# An antibody Fv against a DNA-binding protein from Dysosmobacter

The target is a DNA-binding protein from *Dysosmobacter*, possibly one domain of it.

Target sequence (its residues carry no prefix below): MSESRYYRDNLADILEFTEGRHLLSLEDVRRFTGIKKYSTLKNRFPFNGSKISAATLARSLSEVSK

Starting antibody Fv, with H: for the heavy chain and L: for the light, each numbered sequentially: VH: QVQLVQSGAEVKKPGASVKLSCKASGFTFRKYVISWVRQAPGQGLEWMGEINPRFGVTNYAQKFQGRVTITADTSTSTAYMELSSLRSEDTAVYYCARQEIIYIPSSGDSWAELFQSWGQGTLVTVSS VL: DIQMTQSPSSLSASVGDKVTITCHASQGISDYLAWYQQKPGKAPKPLIYAADILQSGVPSRFSGGGSGADYTLTISSLQPEDFATYYCQQYNEDLFTFGQGTKVEIK

Here is the predicted structure of the unmutated complex.
Amino acid sequence: MSESRYYRDNLADILEFTEGRHLLSLEDVRRFTGIKKYSTLKNRFPFNGSKISAATLARSLSEVSK
Amino acid sequence: QVQLVQSGAEVKKPGASVKLSCKASGFTFRKYVISWVRQAPGQGLEWMGEINPRFGVTNYAQKFQGRVTITADTSTSTAYMELSSLRSEDTAVYYCARQEIIYIPSSGDSWAELFQSWGQGTLVTVSS
Amino acid sequence: DIQMTQSPSSLSASVGDKVTITCHASQGISDYLAWYQQKPGKAPKPLIYAADILQSGVPSRFSGGGSGADYTLTISSLQPEDFATYYCQQYNEDLFTFGQGTKVEIK
């Protein structure tokens, strides 16, 4: 599958999960992924402080799916 | 309509393992966490663990750590739970359940979690 | 793990009675609490989440209350279909735990 298709699917899933919110907290990502430890989340995803954009998260998830 | 259909009843001897299945339909399987909850005869509910099928992330109750393995096959929309080193106290009805995660904006952007949809349950009997 | 203790373990009541069930958590759970109803031979069904929000389709005679570590489920006027076992469940930690259950029986 192309990187664009993974990205669009991931972004749609995230926005459905957050009911349209484009800025996600550590708690949002913890509940979306099932990864419980905040330190693991911060190491795995490029948070800016305690926040990450839906677009950045979707991009990060698409690279892992490769 | 959301459905979770579980495999049939099992009879096992102590020391054996059992692997149960939970076939999902009526929703996009990879998008939802699936939990396993058991109930011994005349007893309460006991959460065993969960899987996020999209990411393969699992979490297990401490009591079952080392004995339980939960897996998912997204191509067949099926979750599995395997319990090893069975004992008589493992005799129970085992349920799979789809986790609902609900956003609550009025409570300061908090989340609620509950088990909305359950399978029919699978009786596992462990006897010598 | 957060331990959940329900009280009472069982009770006998008549149709029309007010029933109150309590649930104590071993630490504060910040209203991350759900209540379930289970009838014999059936899977549990959710009644209340976030301590006091009724699930869609649940009759208004059910209400939830409490905060911190101590929560209640109240049935204001018991109906024949309400004779069941009730469970609280916390979701505050990354693991879920249920109370041991409260069986509500016909007097």

Structures and effects alike are computed, not measured: each effect reported here rests on how a structure prediction model scored the interface.

## CDR-H1 beside D13

The first mutant carried R to Y at position H:30, in CDR-H1. Its predicted affinity rose, and it became the parent sequence. H:R30 had made no steady contact with the target, whereas H:Y30 formed a hydrogen bond to D13. Trading an idle charge for an aromatic side chain that can also hydrogen-bond probably helped. Nearby, H:R54 lost its hydrogen bond to N10 but packed against F32.

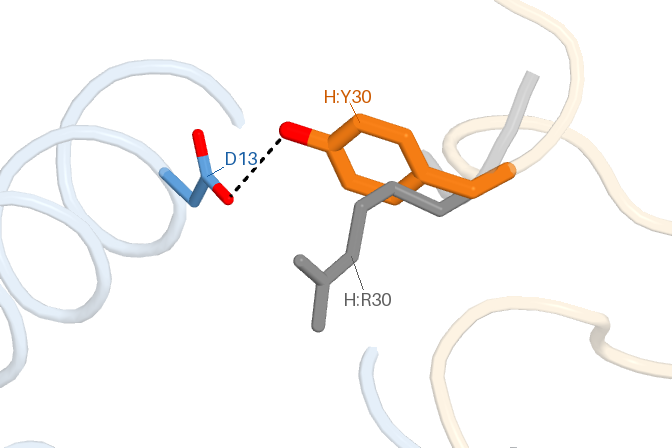
R to Y at position H:30, with the old side chain in gray, the new one in orange and target residue D13 in blue. The close-ups each come from a single predicted structure, whose polar contacts are dashed; a bond that most other predictions lack is treated as absent in the text.

The next mutant combined Y to D at position H:30 in CDR-H1, N to G at H:52 in CDR-H2, and I to G at H:101 and Y to G at H:103 in CDR-H3. It was expected to be a far weaker binder, and the parent stayed. The model found no trustworthy placement for it. In the parent, H:Y30 bonded to D13, H:N52 to the backbone of F32 and T33, H:I101 packed on F17, and H:Y103 packed on and bonded to R21. Aspartate facing D13 would set like charges together, and glycine has no side chain to offer, but the four effects cannot be separated.

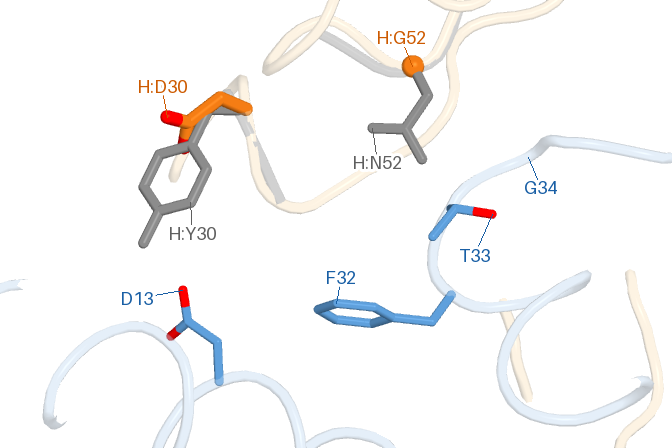
N to G at position H:52 and Y to D at H:30, laid onto the earlier pose, with D13, F32, T33 and G34.

## CDR-H3 at R31

E to V at position H:113, in CDR-H3, was tested alone. Predicted affinity fell, so the parent was kept. H:E113 had packed on R31 and paired with it in a salt bridge; H:V113 kept only the packing. The likely cost was the lost negative charge opposite an arginine. A new hydrogen bond from the backbone of L:Y91 to R31 did not make up for it.

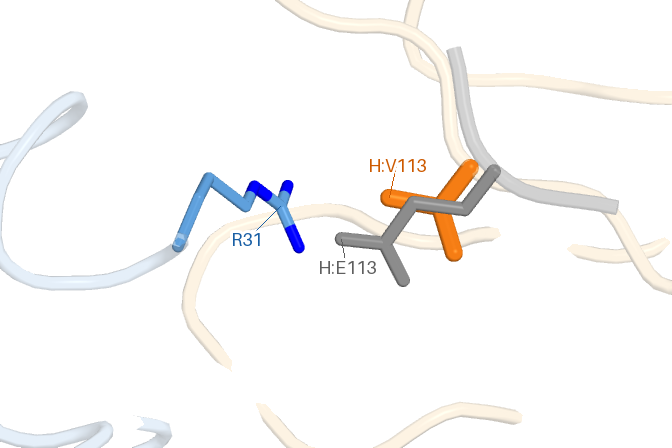
E to V at position H:113, with target residue R31.

## CDR-H1 and CDR-H2 around F32

Two substitutions came together here: V to F at position H:33 in CDR-H1 and N to Y at L:92 in CDR-L3. This mutant was expected to be a stronger binder and became the parent sequence. H:V33 had touched nothing steadily, while H:F33 packed on F32, T33 and G34. L:Y92, like the asparagine before it, stayed at the margin near R30. The larger aromatic at H:33 may account for the gain, though the pair was never split.

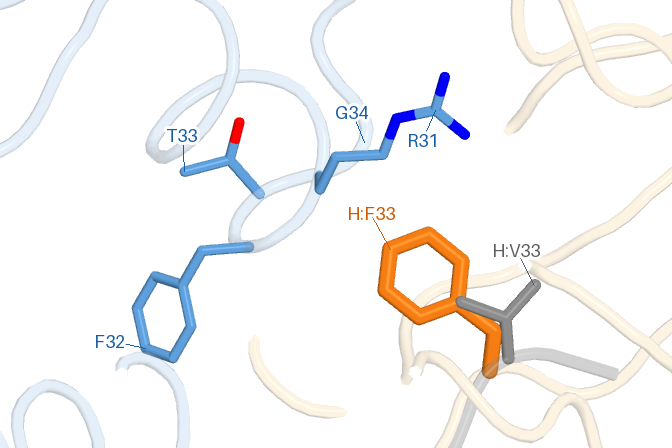
V to F at position H:33, with R31, F32, T33 and G34.

R to K at position H:54, in CDR-H2, followed on its own. Predicted affinity dropped sharply, and the substitution was not carried forward. H:R54 had packed on D13 and F32 and held a salt bridge with D13; with lysine, no reliable pose emerged. Both side chains are positively charged, so loss of charge cannot be the reason, and the contacts leave the size of the fall unexplained.

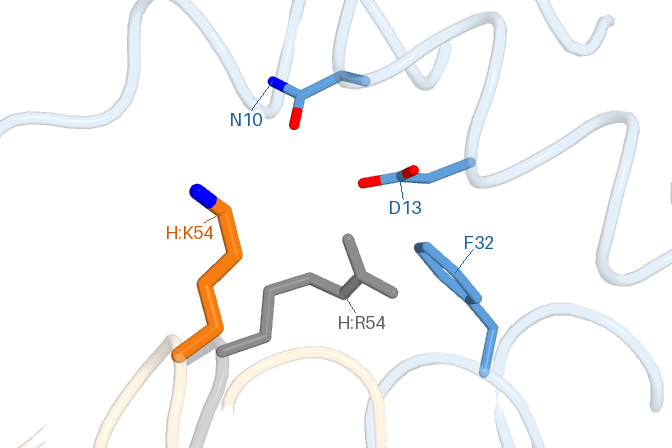
R to K at position H:54, laid onto the earlier pose, with N10, D13 and F32.

Another mutant paired K to G at position H:31 in CDR-H1 with Y to L at L:91 in CDR-L3. It was expected to be a much weaker binder, and the parent stood. H:K31 had made salt bridges with D13 and E16, and the backbone of L:Y91 had bonded to R31; the mutant had no dependable pose. Removing a positive charge from an acidic patch is a plausible cause, but the light-chain change was not isolated.

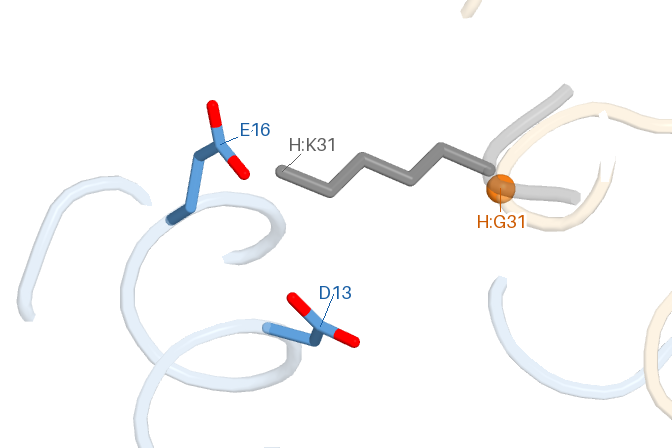
K to G at position H:31, laid onto the earlier pose, with D13 and E16.

Four substitutions were then joined: F to Y at position H:33, N to K at H:52, Y to F at H:103 and L to F at L:95. Predicted affinity fell heavily and the parent was retained. Before, H:F33 packed on F32, T33 and G34, H:N52 bonded to the backbone of F32 and T33, and H:Y103 both packed on and bonded to R21; L:L95 sat at the fringe near K36. None of this could be placed with confidence afterwards. The longer, charged lysine may have fitted poorly at H:52, but the blame cannot be assigned.

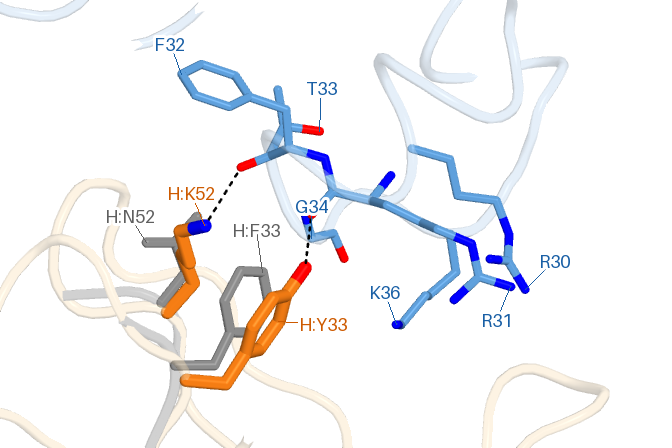
F to Y at position H:33 and N to K at H:52, with R30, R31, F32, T33, G34 and K36.

## CDR-H3 over F17

I to F at position H:101, in CDR-H3, was a single change. Its predicted affinity rose, making it the new parent sequence. H:I101 had packed on F17 alone; H:F101 packed on F17 and R31. A larger, aromatic side chain probably suits this spot between a phenylalanine and an arginine. The gain came despite the loss of two hydrogen bonds, from H:Y103 to R21 and from the L:Y91 backbone to R31.

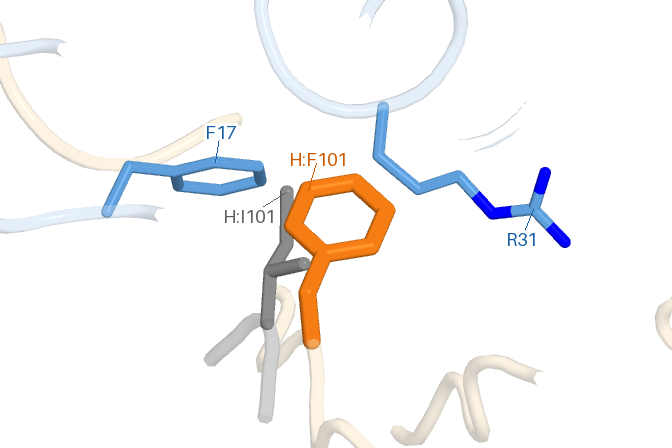
I to F at position H:101, with F17 and R31.

## CDR-H2 from D13 to L61

The next mutant held N to L at position H:52, R to Y at H:54 and N to Y at H:59, all in CDR-H2, plus Y to W at H:103 in CDR-H3. It was expected to bind far more weakly, so the parent remained. H:N52 and H:N59 had bonded to the backbone of F32, T33 and G34, H:R54 had paired with D13, and H:Y103 had packed on R21. No pose could be trusted. Leucine cannot hydrogen-bond through its side chain, and tyrosine lacks arginine's charge, so both may have contributed.

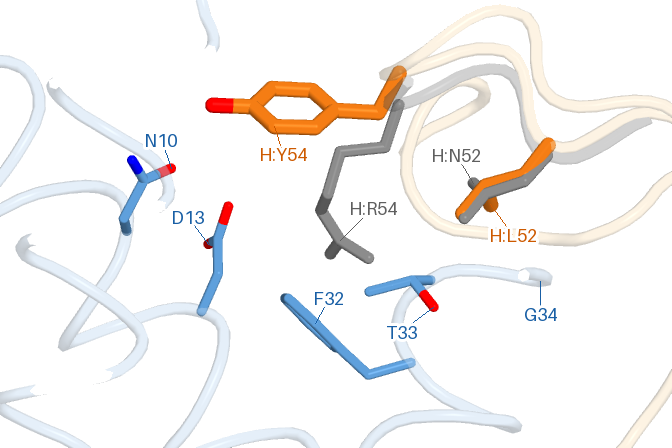
R to Y at position H:54 and N to L at H:52, laid onto the earlier pose, with N10, D13, F32, T33 and G34.

Y to F at position H:30, F to Y at H:55, Y to F at H:103 and D to E at L:94 were tried as a set. Predicted affinity fell steeply, and the parent was kept. H:F30 lost the hydrogen bond to D13 and nearly all contact with it. H:Y55 still packed on F32 and L61 and gained a bond to N10, H:F103 still packed on R21, and L:E94 kept K36 but lost its salt bridge with R30. The pose also shifted, so the missing polar contacts are only a possible cause.

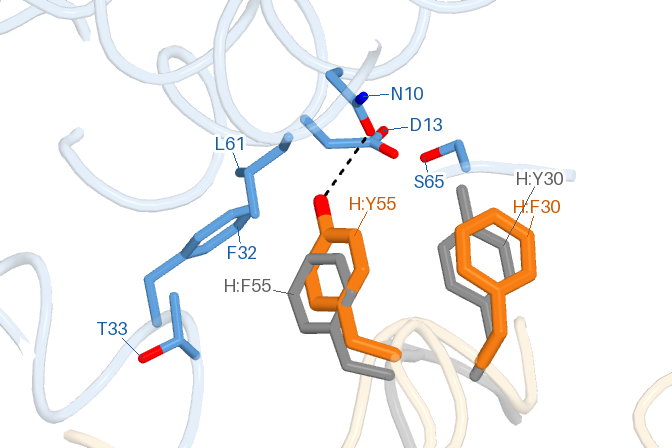
F to Y at position H:55 and Y to F at H:30, with N10, D13, F32, T33, L61 and S65.

A further set comprised K to D at position H:31, F to L at H:55, V to T at H:57 and Y to E at L:32, the last in CDR-L1. This mutant was expected to be a far weaker binder and was set aside. The antibody settled in a different pose: the H:K31 salt bridge with E16 was gone, H:L55 only grazed F32, T33 and G34, and H:T57 no longer packed on G34 and I35. Reversing the charge at H:31, near acidic residues, may have contributed.

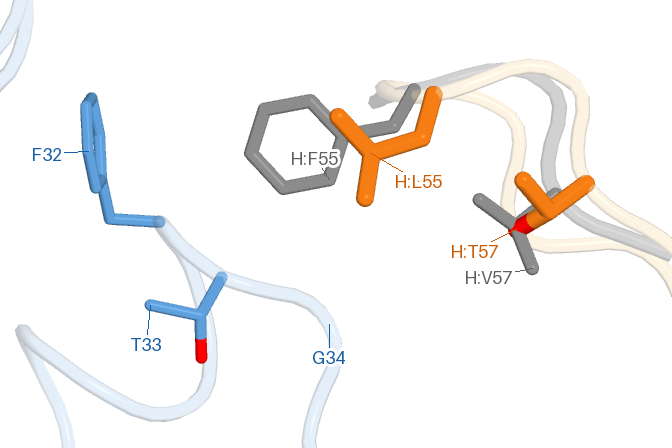
F to L at position H:55 and V to T at H:57, with the old binder laid onto the new pose, and F32, T33 and G34.

F to L at position H:55 was also made alone. Predicted affinity held about level, and the parent did not change. H:F55 had packed on F32, T33 and L61; H:L55 kept T33 and L61. Both side chains are greasy, which probably explains the tolerance. H:F33 picked up packing on F32, and H:K31 regained a salt bridge with D13.

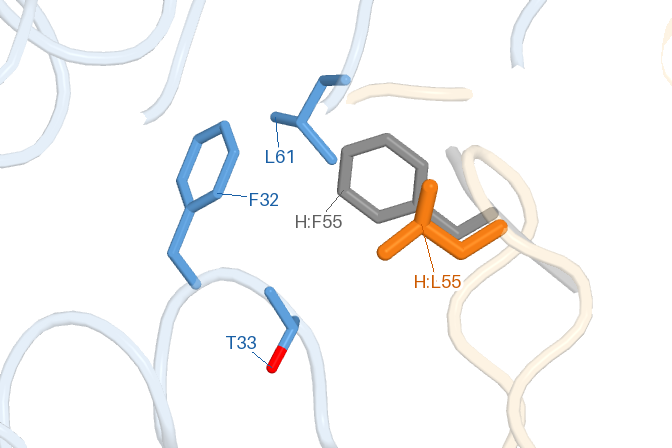
F to L at position H:55, with F32, T33 and L61.

Next came R to K at position H:54, F to L at H:55, Y to W at H:103 and Y to K at L:32 in one mutant. Its predicted affinity rose, and it became the parent sequence. H:K54 kept the salt bridge with D13 and packing on F32 and added a hydrogen bond to N10. H:L55 packed on T33 and L61, H:W103 still packed on R21, and L:K32 touched nothing steadily. Lysine had failed alone at H:54 in an earlier parent, so its effect seems to depend on its surroundings; which change brought the gain is unresolved.

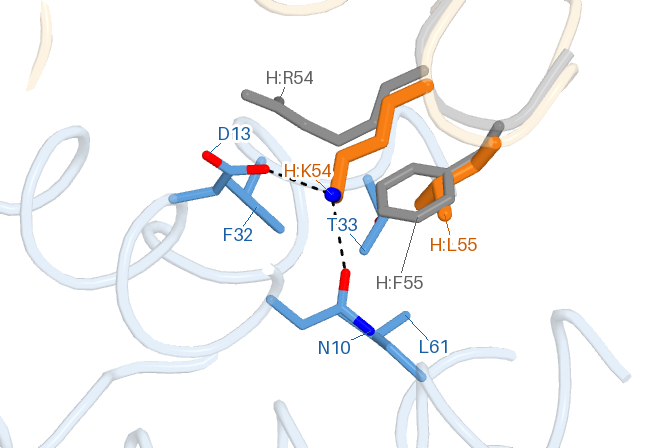
R to K at position H:54 and F to L at H:55, with N10, D13, F32, T33 and L61.

The following mutant combined Y to H at position H:30, F to L at H:33, E to D at H:50 and D to S at L:94. It was expected to be a much weaker binder, and the parent stayed. H:H30 kept its bond to D13 but lost its packing there, H:L33 lost F32, and H:D50 kept the salt bridge with K36. L:S94 lost the salt bridge with R30 and the packing on K36. Loss of the light chain's negative charge and of an aromatic at H:33 may both have mattered.

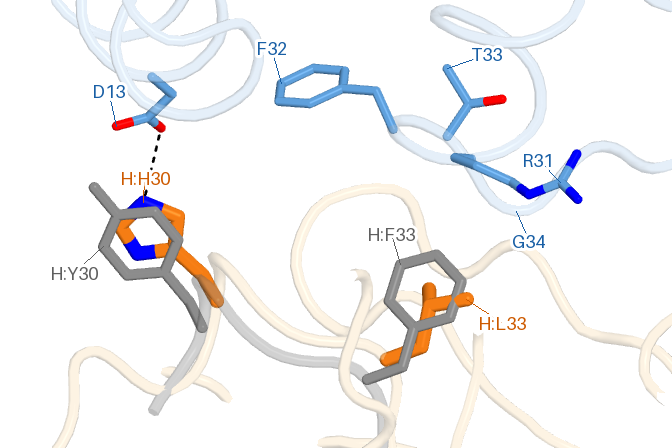
F to L at position H:33 and Y to H at H:30, with D13, R31, F32, T33 and G34.

## CDR-H3 between E27 and R31

W to N at position H:111, in CDR-H3, was tested alone. Predicted affinity fell sharply, and the parent was retained. H:W111 had packed on F17, E27 and R31 and bonded to D28; H:N111 kept only R31. Asparagine is probably too small to replace the broad aromatic surface. H:E113 also ended up close to E27, a like charge.

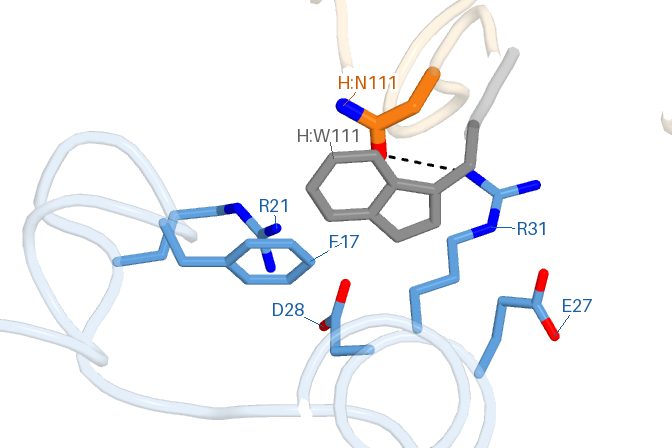
W to N at position H:111, with F17, R21, E27, D28 and R31.

## CDR-H2 and its neighbors, G34 to L61

F to L at position H:33, V to R at H:57, N to T at H:59 and E to N at H:113 were combined. The mutant was expected to be a far weaker binder, leaving the parent in place. H:F33 and H:V57 had packed around F32, G34 and I35, H:N59 had bonded to the backbone of G34 and packed on K36, and H:E113 had paired with R31. No convincing pose remained. Arginine brings charge near K36, a possible but unisolated cause.

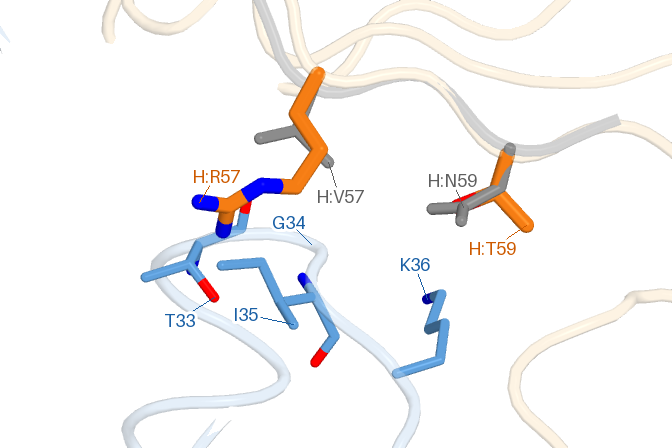
V to R at position H:57 and N to T at H:59, laid onto the earlier pose, with T33, G34, I35 and K36.

L to Y at position H:55 was a single substitution. Predicted affinity was essentially unchanged, and the parent stayed. H:L55 had packed on T33 and L61; H:Y55 packed on F32 and L61 and bonded to N10, while H:K54 lost its packing on F32. These exchanges may roughly cancel.

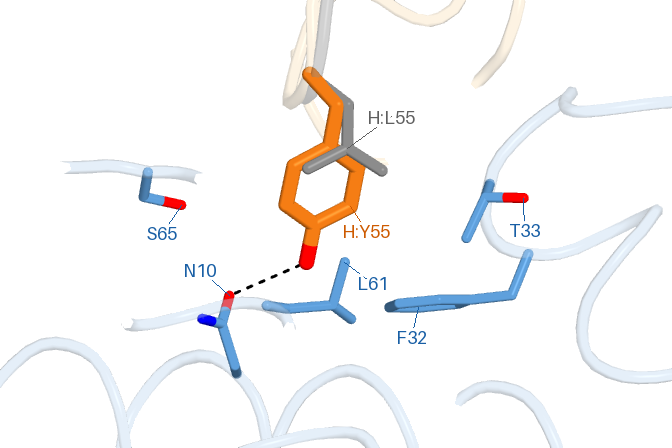
L to Y at position H:55, with N10, F32, T33, L61 and S65.

## The best design

The mutant with K54, L55 and W103 in H: and K32 in L: remained the best, with predicted affinity far above the starting design's. It also carries H:Y30, H:F33, H:F101 and L:Y92 from earlier rounds.

Best sequence: VH: QVQLVQSGAEVKKPGASVKLSCKASGFTFYKYFISWVRQAPGQGLEWMGEINPKLGVTNYAQKFQGRVTITADTSTSTAYMELSSLRSEDTAVYYCARQEFIWIPSSGDSWAELFQSWGQGTLVTVSS VL: DIQMTQSPSSLSASVGDKVTITCHASQGISDKLAWYQQKPGKAPKPLIYAADILQSGVPSRFSGGGSGADYTLTISSLQPEDFATYYCQQYYEDLFTFGQGTKVEIK

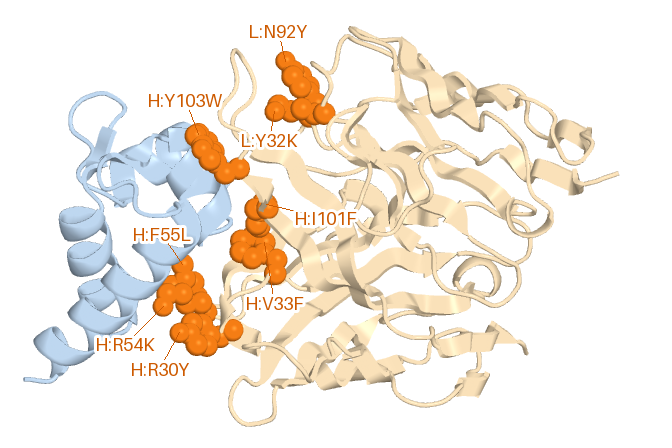
The whole final complex, with the target in pale blue, the binder in pale orange and the side chains that differ from the start as orange spheres.

## What this target wants from a binder

The predictions favor a heavy-chain-led interface. The clearest lessons come from single substitutions: a tyrosine at H:30 beside D13, a phenylalanine rather than isoleucine at H:101 over F17 and R31, a tryptophan at H:111, and a glutamate at H:113 to pair with R31. Position H:55 is forgiving, accepting phenylalanine, leucine or tyrosine against L61 and its neighbors.

Other preferences are less certain, because the evidence came from combined changes. They favor phenylalanine at H:33, a positive charge at H:31 near D13 and E16, asparagine at H:52 and H:59 for the target's backbone, valine at H:57, and acidic residues at H:50 and L:94 near K36. At H:54 a positive charge facing D13 looks useful, but whether arginine or lysine is better depends on the rest of the design. H:103 accepted tryptophan over R21 in the best design.

The predictions advise against shrinking H:111 or removing the charge at H:113. More tentatively, they caution against negative charge at H:30 or H:31 and against giving up the polar side chains at H:52 and H:59.